# Designing a minibinder against a GNAT acetyltransferase domain

How can a small protein grip a surface that mixes exposed hydrophobic side chains with both acids and bases? Burying a charge is costly unless it finds a partner, so shape and polarity have to match together. That is the problem posed by this largely helical site on an acetyltransferase (GNAT) domain-containing protein from Haloferacaceae.

Target sequence: MGTSHDADVRPATGGDLVAVMRLLDAAVLEADAAVVSDRIDEGAVLVADGDGRVVGALVLDADADTAHVDAVAVQTERRGRGIGSALVEAAAASVDGDLTAEFDERVRPFYESLGFDVSAADENSENSDRTRLRGRLRGSR

Starting binder, 80 residues: EEEEEIEALLDIFLRIFRRDGGELSEEERERWFIRLFEQAAEEAKKDGLDPDAFFSSMKKYLKEKSPEGFEYFKEIVKEL

Predicted complex (target, then binder):
């Protein structure tokens, strides 16, 4: 199957707000529209644009010298095509410092394949079998 | 089905529109509504949804769930 990269990563603009919120909602991520709108205005949201359609989004929370990936969502029909990787790689290239994320064990292989160092994030999960993980991708200096 | 897809999109539209706009004038709220409506309409078009079904569902949804939005919607329809 000759599937090639079919989406370009770019900063989101105000015209992308509905599309970004759709992606976050489909990923069952509760996101405050006001917060996302503010992040777009700050340049802290990236979108993957496939043939004029926003098919992926990444929302950053950038403080000081470390940025945190608050959300990554890719349209269900487009998963497995490198769009999520392209979003994270673009985010890493856009910041001067390290990039962090929190996630559950099911997505660990995704972050490890991108070079994140993974450790346990929550030591107080006494009532859960799930392990929350924290990843850190060291920035290039 | 198609109607369910449209309603899901309209729900997202309203969640965004309801953000706290206490600082916005009525004219600014109307422009905000129009910008979001255009984005939602474009999303529906890209999904291949029937434009007439989209407008009919928007009218019914706003009339039931957002009196303020319904007033702005009526002004848009007059311009079309």
């Amino acid at each position: 199957m000759g599937t090639s990269h079919d989406a370009d990563v770019r900063p989101a603009t105000g015209g992308d707000l509905v599309a970004v919120m759709r992606l976050l909602d489909a990923a069952v991520l509760e996101a405050d529209a006001a917060v996302v709108s503010d992040r777009i205005d700050e340049g802290a949201v990236l979108v993957a644009d496939g043939d004029g359609r926003v098919v992926g989004a990444l929302v950053l929370d950038a403080d000081a010298d470390t940025a945190h990936v608050d959300a990554v969502a890719v349209q269900t029909e487009r998963r497995g095509r490198g769009i999520g990787s392209a979003l994270v790689e673009a985010a890493a290239a856009s910041v001067d410092g390290d990039l962090t994320a929190e996630f559950d064990e099911r997505v660990r292989p995704f972050y490890e394949s991108l070079g994140f160092d993974v450790s346990a994030a929550d030591e107080n999960s006494e009532n859960s079998d799930r392990t929350r993980l924290r990843g850190r991708l060291r920035g290039s200096r | 089905e198609e109607e369910e897809e449209i309603e899901a999109l309209l729900d997202i539209f309203l969640r965004i529109f309801r953000r706290d706009g206490g600082e916005l004038s009525e004219e600014e709220r109307e422009r905000w509504f129009i910008r979001l409506f255009e984005q939602a309409a474009e999303e529906a078009k890209k999904d291949g949804l029937d434009p007439d079904a989209f407008f009919s569902s928007m009218k019914k949804y706003l009339k039931e769930k957002s009196p303020e939005g319904f007033e702005y919607f009526k002004e848009i329809v007059k311009e079309l």

All structures and outcomes here are computed, not measured. Each variant is built on the best design so far and compared with it, and its swaps, always in the binder, are kept only if it ranks better.

## I12D, Q39E and E43R

What happens when positions 12 and 39 turn acidic and 43 turns basic?

Prediction: The variant ranks far worse, with no reliable pose. Originally, I12 lies against target M21, R22 and D25, Q39 hydrogen-bonds to the backbone of target G14, L17 and V18, and E43 forms a salt bridge with target R22. Both D12 and R43 would probably face like charges.

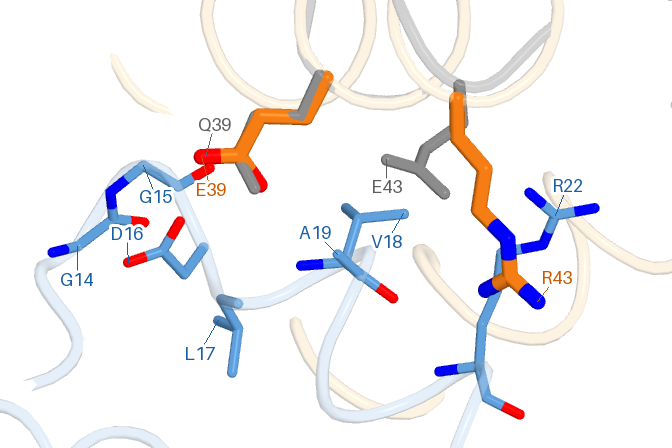
Q39E and E43R overlaid on the earlier pose near target G14–A19 and R22, with old side chains gray, new ones orange and target residues blue. The close-ups each come from a single predicted structure, whose polar contacts are dashed; some don't hold up in repeat predictions, and the text doesn't count them.

## R35N, E43D and D47N

How does the second helix fare with a shorter acid at 43 and asparagines at 35 and 47?

Prediction: It underperforms badly in silico and finds no dependable placement. R35 has no stable contact to lose, but E43 pairs with target R22, and D47 with target R22 and R53. Shortening one acid while neutralizing the other may undo that pairing.

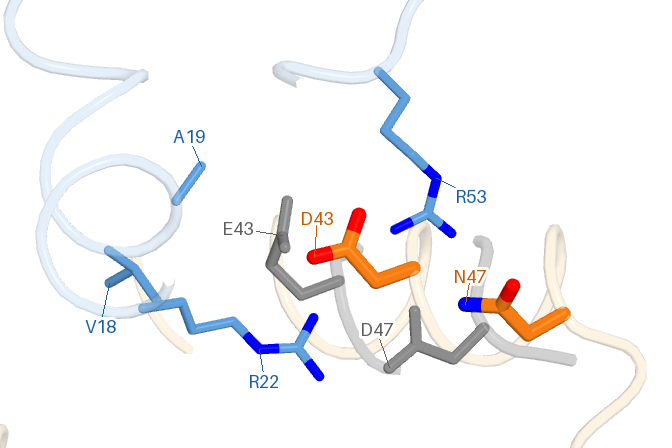
E43D and D47N overlaid on the earlier pose near target R22 and R53.

## W32Y and A40L

What comes of a smaller ring at 32 and a larger side chain at 40?

Prediction: The ranking is essentially unchanged. Y32 gives up the tryptophan's contact with target L17, suggesting it is dispensable, while L40 only grazes target V18, as alanine does.

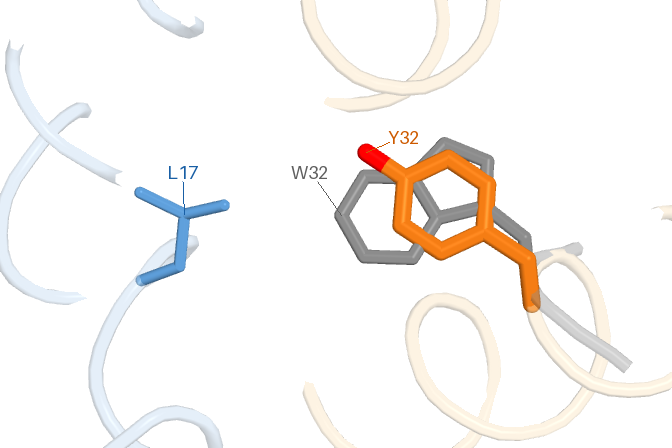
W32Y beside target L17.

## R19Q and D20L

What if two charged neighbors on the first helix become neutral?

Prediction: The modelled interaction gets much stronger, and both swaps are kept. R19 only brushes target A34 and S37, whereas Q19 rests on target D32 and A33 and hydrogen-bonds to the A33 backbone. L20 covers target A33 and A34, where D20 makes no lasting contact. Uncharged side chains plausibly suit these exposed alanines, though neither swap is tested alone.

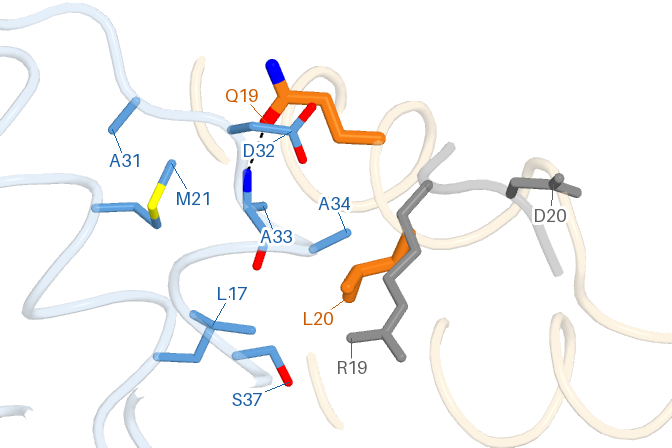
R19Q and D20L near target D32, A33, A34 and S37.

## I12T, E23R and K46L

How does the binder respond to a hydroxyl at 12, a charge reversal at 23 and leucine at 46?

Prediction: This variant ranks better, and all three swaps carry forward. T12 still lies against target M21 and R22 and adds a hydrogen bond to target D25. Unlike the idle E23, R23 reaches target A34 and forms a salt bridge with D38. L46 stays against target R53 but loses lysine's hydrogen bond to the G52 backbone.

Elsewhere, binder R15 gains a hydrogen bond to the target A31 backbone, E43 gains a salt bridge to target R53, and W32 leaves target L17. The new polar pairings may explain the gain.

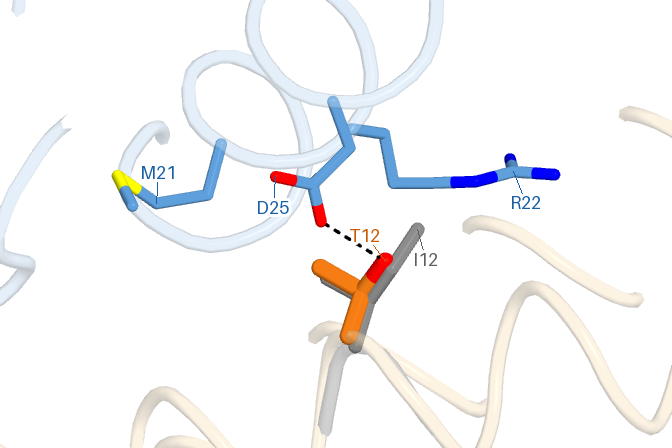
I12T beside target M21, R22 and D25.

## E1S, E5R and R35D

What follows from changing charges near the N-terminus and at 35?

Prediction: The design ranks about the same. Positions 1 and 5 stay clear of the target, and D35 loses only arginine's faint contact with target G14 and G15.

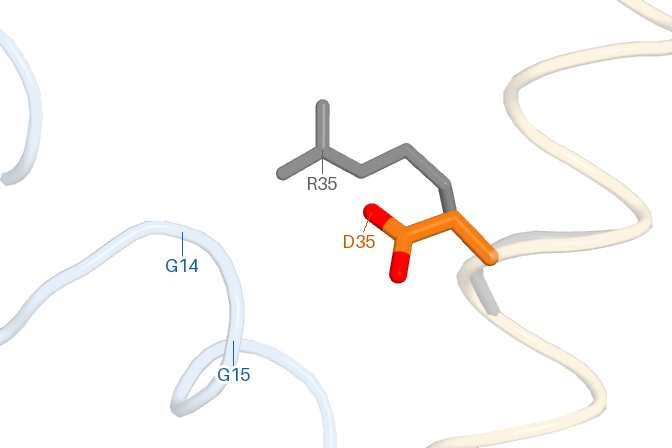
R35D near target G14 and G15.

## R35I, L36P and A40M

How does the second helix take isoleucine, proline and methionine?

Prediction: The variant ranks much worse, and its pose is uncertain. The original residues only skim target G14, G15, L17 and V18, so lost contacts explain little. Proline lacks a backbone NH and may distort the helix carrying Q39 and E43.

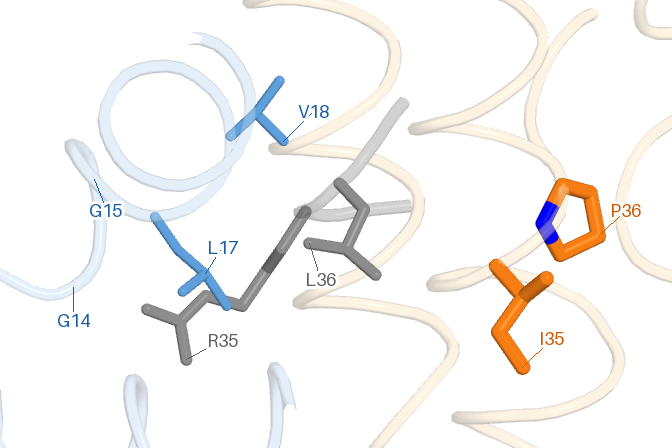
R35I and L36P overlaid on the earlier pose near target G14, G15, L17 and V18.

## L36F, Q39R and E43R

What about a ring at 36 and arginines at 39 and 43?

Prediction: The design underperforms by a wide margin, with no credible pose. L36 is peripheral, but arginine may be too long to reproduce Q39's hydrogen bonds to the target backbone. R43 would also put positive charge where glutamate pairs with target R22 and R53.

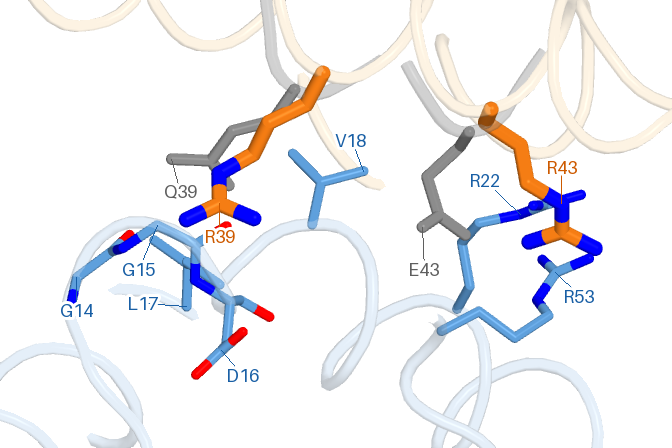
Q39R and E43R overlaid on the earlier pose near target G14–V18, R22 and R53.

## R15E, R35H and D47R

What happens when 15 and 47 reverse charge and 35 becomes histidine?

Prediction: The modelled interaction gets far weaker. E15 loses arginine's bonds to target D25 and A31, and H35 makes no lasting contact. R47 sits close to the like-charged target R22 and R53, while binder E43 loses both salt bridges. Mismatched charges are the likely cause.

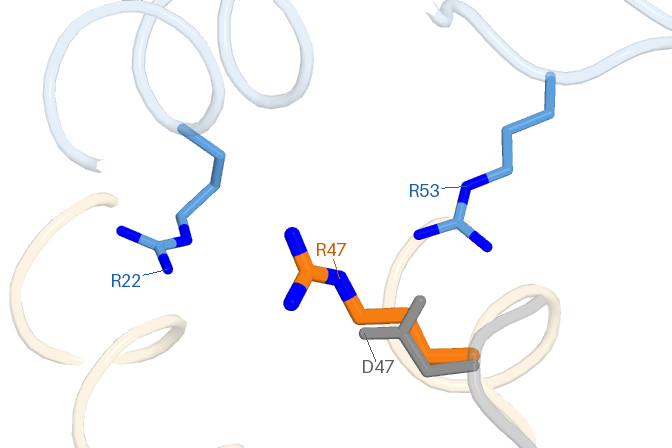
D47R beside target R22 and R53.

## L10S and F13L

What is the effect of shrinking two hydrophobic residues on the first helix?

Prediction: The variant ranks worse. Neither position holds a target contact before or after, and binder L36 even settles onto target V18. The interface offers no explanation, but the binder's own packing may suffer.

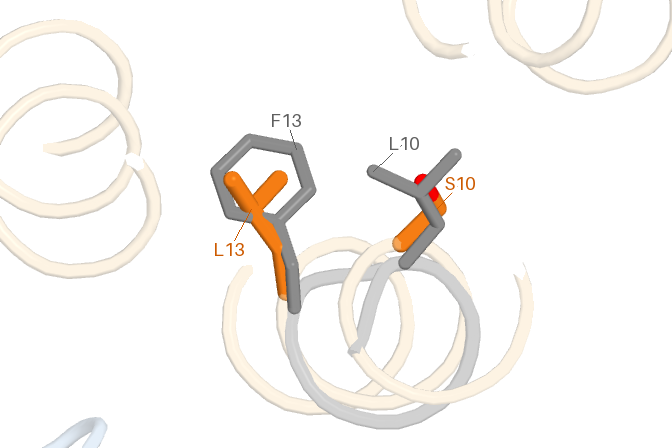
L10S and F13L, with no target residue near enough to draw.

## R35Y and D47Q

How do tyrosine at 35 and a neutral amide at 47 compare?

Prediction: The ranking holds about level. Y35 turns a faint contact into hydrogen bonds with the backbone of target G14 and G15. Q47 gives up the salt bridges to target R22 and R53, and R22 trades binder E43 for a hydrogen bond with T12. Gains and losses may cancel.

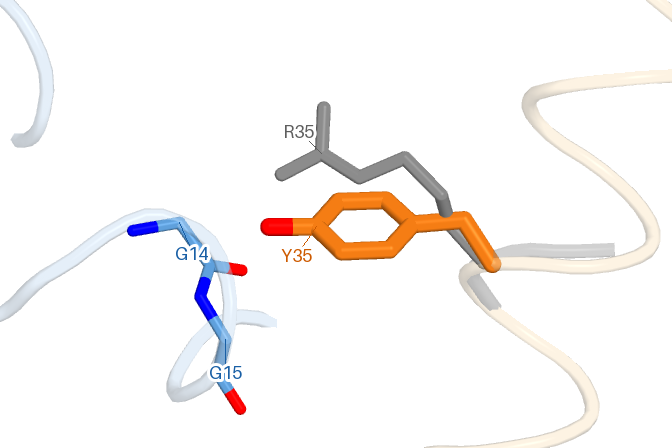
R35Y beside target G14 and G15.

## I16V, G21A and L46K

What if 16 loses a carbon, 21 gains one and 46 returns to lysine?

Prediction: The design performs much the same in silico. V16 loses target V18 but retains L17, M21 and A33, and binder A21 stays off the interface. K46 hydrogen-bonds to target G52 and R53, while E43 loses its bridge to R53, perhaps an even trade.

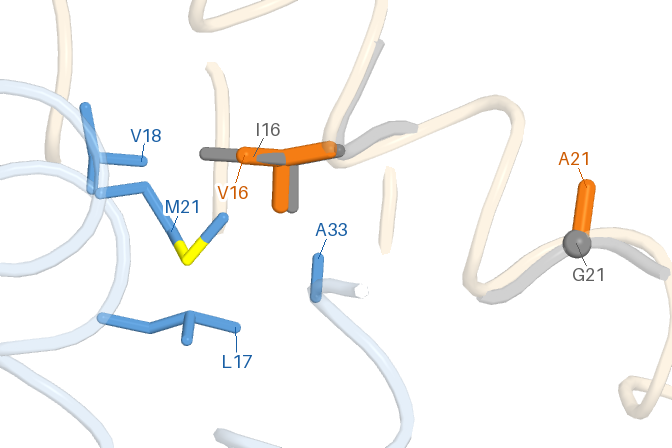
I16V and G21A near target L17, V18, M21 and A33.

## R15E, Q19V and E43K

What comes of reversing the charges at 15 and 43, with valine at 19?

Prediction: The variant ranks far worse and has no trustworthy pose. E15 would face target D25, and K43 target R22 and R53, probably turning attraction into repulsion. Valine's side chain also cannot hydrogen-bond to target A33 as glutamine does.

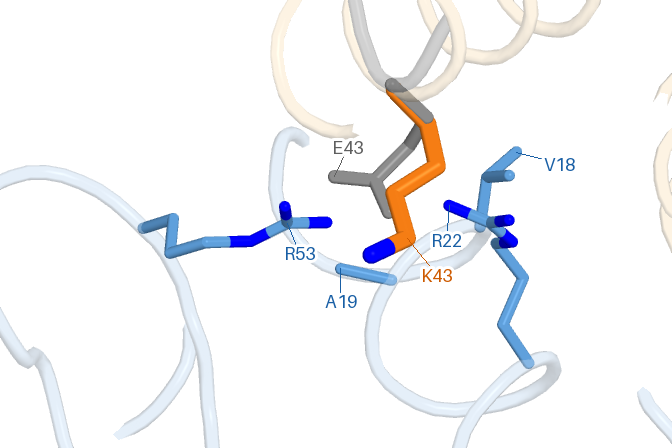
E43K overlaid on the earlier pose near target R22 and R53.

## F13L and K78A

How does leucine at 13 fare alongside alanine near the C-terminus?

Prediction: The design underperforms in silico. Neither position engages the target, before or after. F13L is common to this variant and the one with L10S, which suggests, without proving, that the ring supports the binder's fold.

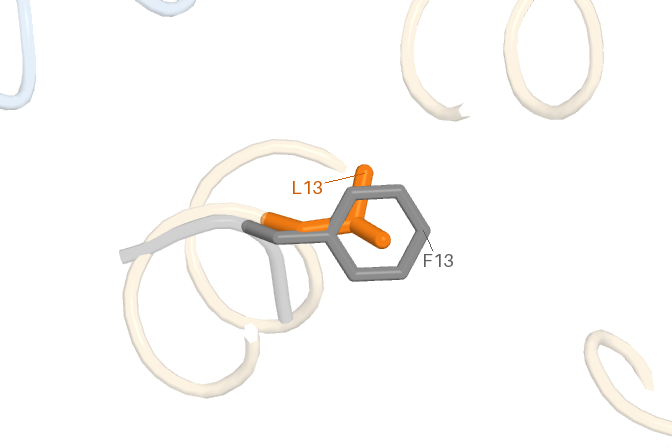
F13L, with no target residue near enough to draw.

## L9Q, I16F and R23L

What happens with an amide at 9, a ring at 16 and leucine at 23?

Prediction: The ranking is much worse, and no convincing pose emerges. L9 normally leans on target R22, and R23 pairs with target D38, which leucine cannot do. Phenylalanine may also crowd the space I16 fills among target L17, V18, M21 and A33.

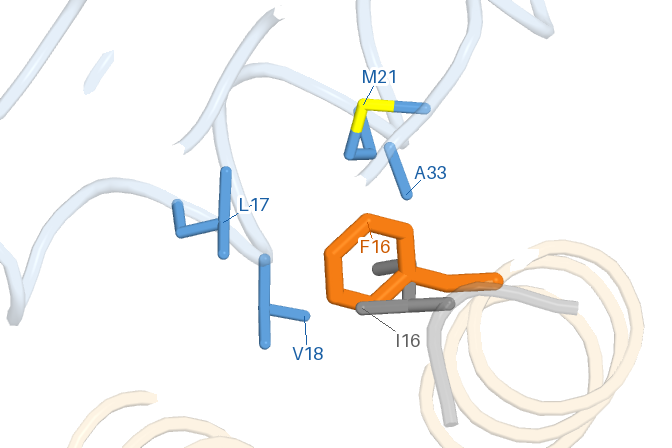
I16F among target L17, V18, M21 and A33.

## Q19N and Y61F

What follows from shortening the amide at 19 and removing a hydroxyl at 61?

Prediction: The modelled interaction is about as strong as before. N19 loses target D32 but keeps the hydrogen bond to the A33 backbone, apparently the more useful contact. Position 61 stays away from the target.

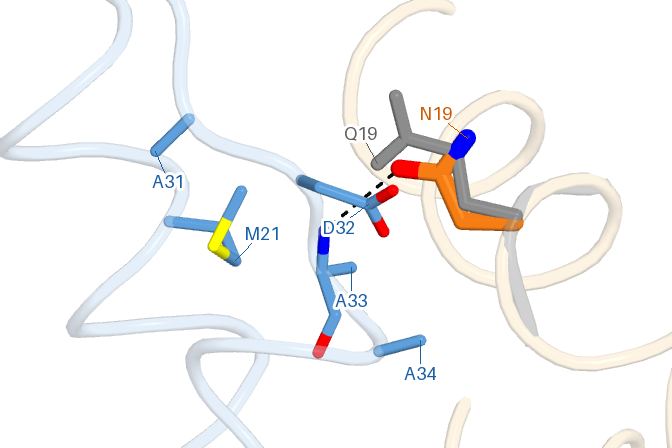
Q19N near target D32 and A33.

## L20W, Q39Y and D47W

How does the interface respond to three large aromatic residues?

Prediction: The modelled interaction becomes much weaker. W20 adds a hydrogen bond to target S37, and W47 spreads over target R22, R53, V55 and Q75. However, D47's salt bridges vanish, as does E43's bridge to R53, and Y39 makes none of glutamine's backbone hydrogen bonds. Extra bulk seems a poor substitute for those polar links.

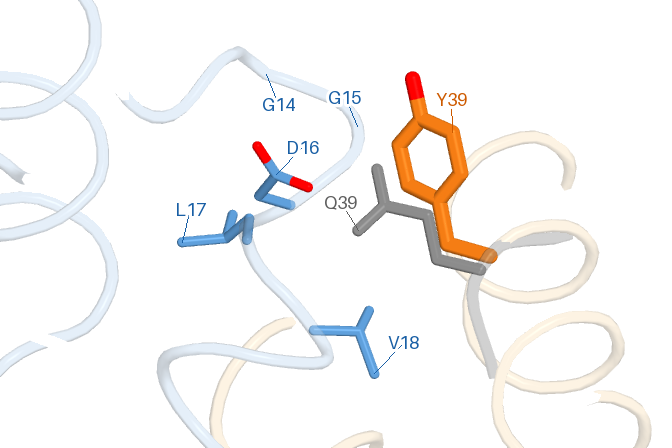
Q39Y beside target G14–V18.

## R15Y and Q39N

What about tyrosine at 15 and a shorter amide at 39?

Prediction: The variant underperforms heavily. Y15 keeps the bond to target A31 and touches M21, but target D25 loses both its salt bridge and its hydrogen bond with T12. N39 bonds to the backbone of target G15 instead of G14, L17 and V18, probably for lack of reach.

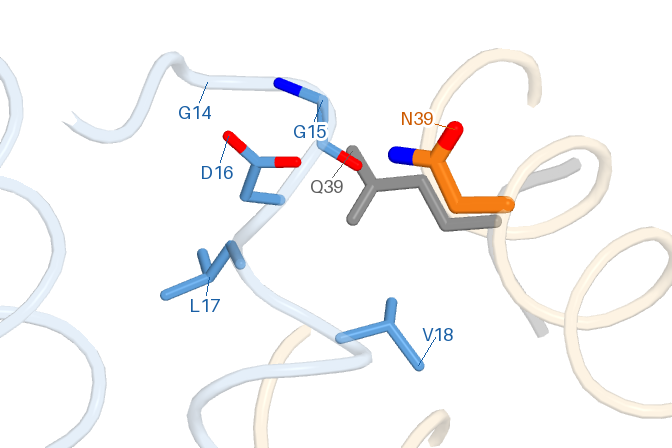
Q39N beside target G14–V18.

## R23I, A40S and E43M

What if hydrophobic residues replace the charges at 23 and 43, with serine at 40?

Prediction: The design ranks worse. I23 loses target D38 and scarcely reaches A34, while S40, like alanine, only grazes target V18. M43 lies against target V18, A19 and R22 but cannot pair with the arginines. The missing salt bridges probably account for the drop.

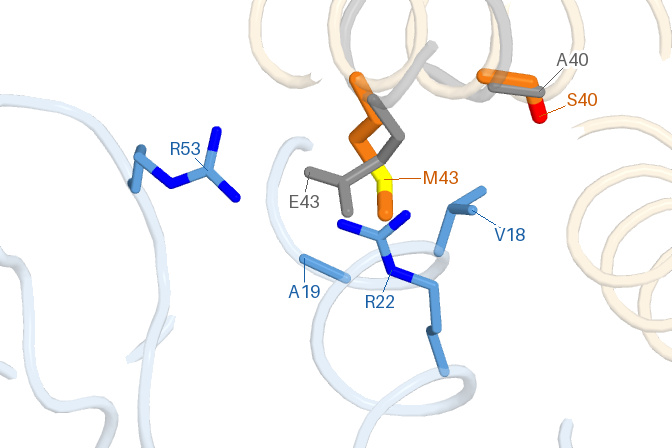
E43M and A40S near target V18, A19, R22 and R53.

## The final design: I12T, R19Q, D20L, E23R and K46L

The best design overall carries these five swaps. It ranks far better than the start, and its interface is predicted with confidence.

Final sequence: EEEEEIEALLDTFLRIFRQLGGRLSEEERERWFIRLFEQAAEEAKLDGLDPDAFFSSMKKYLKEKSPEGFEYFKEIVKEL

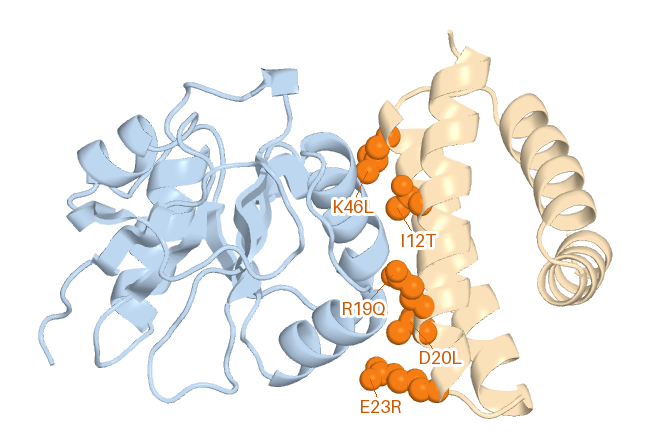
The final complex, with the target pale blue, the binder pale orange and the changed side chains as orange spheres.

## What does this target want from a binder?

On the first helix, the predictions favor R15 and R23 opposite target D25 and D38, with T12 offering D25 a further hydrogen bond. They favor isoleucine or valine at 16 against target L17 and M21, glutamine or asparagine at 19 for the target A33 backbone, and leucines at 9 and 20 against target R22 and A34.

On the second helix, they favor Q39 for the exposed backbone of target G14, L17 and V18, and E43 and D47 opposite target R22 and R53. Every variant that changes 39 or 43 ranks worse, though always with other swaps present. Neutral Q47 is tolerated alongside Y35, and 46 accepts leucine or lysine.

The predictions argue against like charges facing the target's acids or arginines, bulky rings at 16 or 39, proline within the second helix and shrinking F13. Because swaps are always tested in groups, these preferences for single positions remain inferences.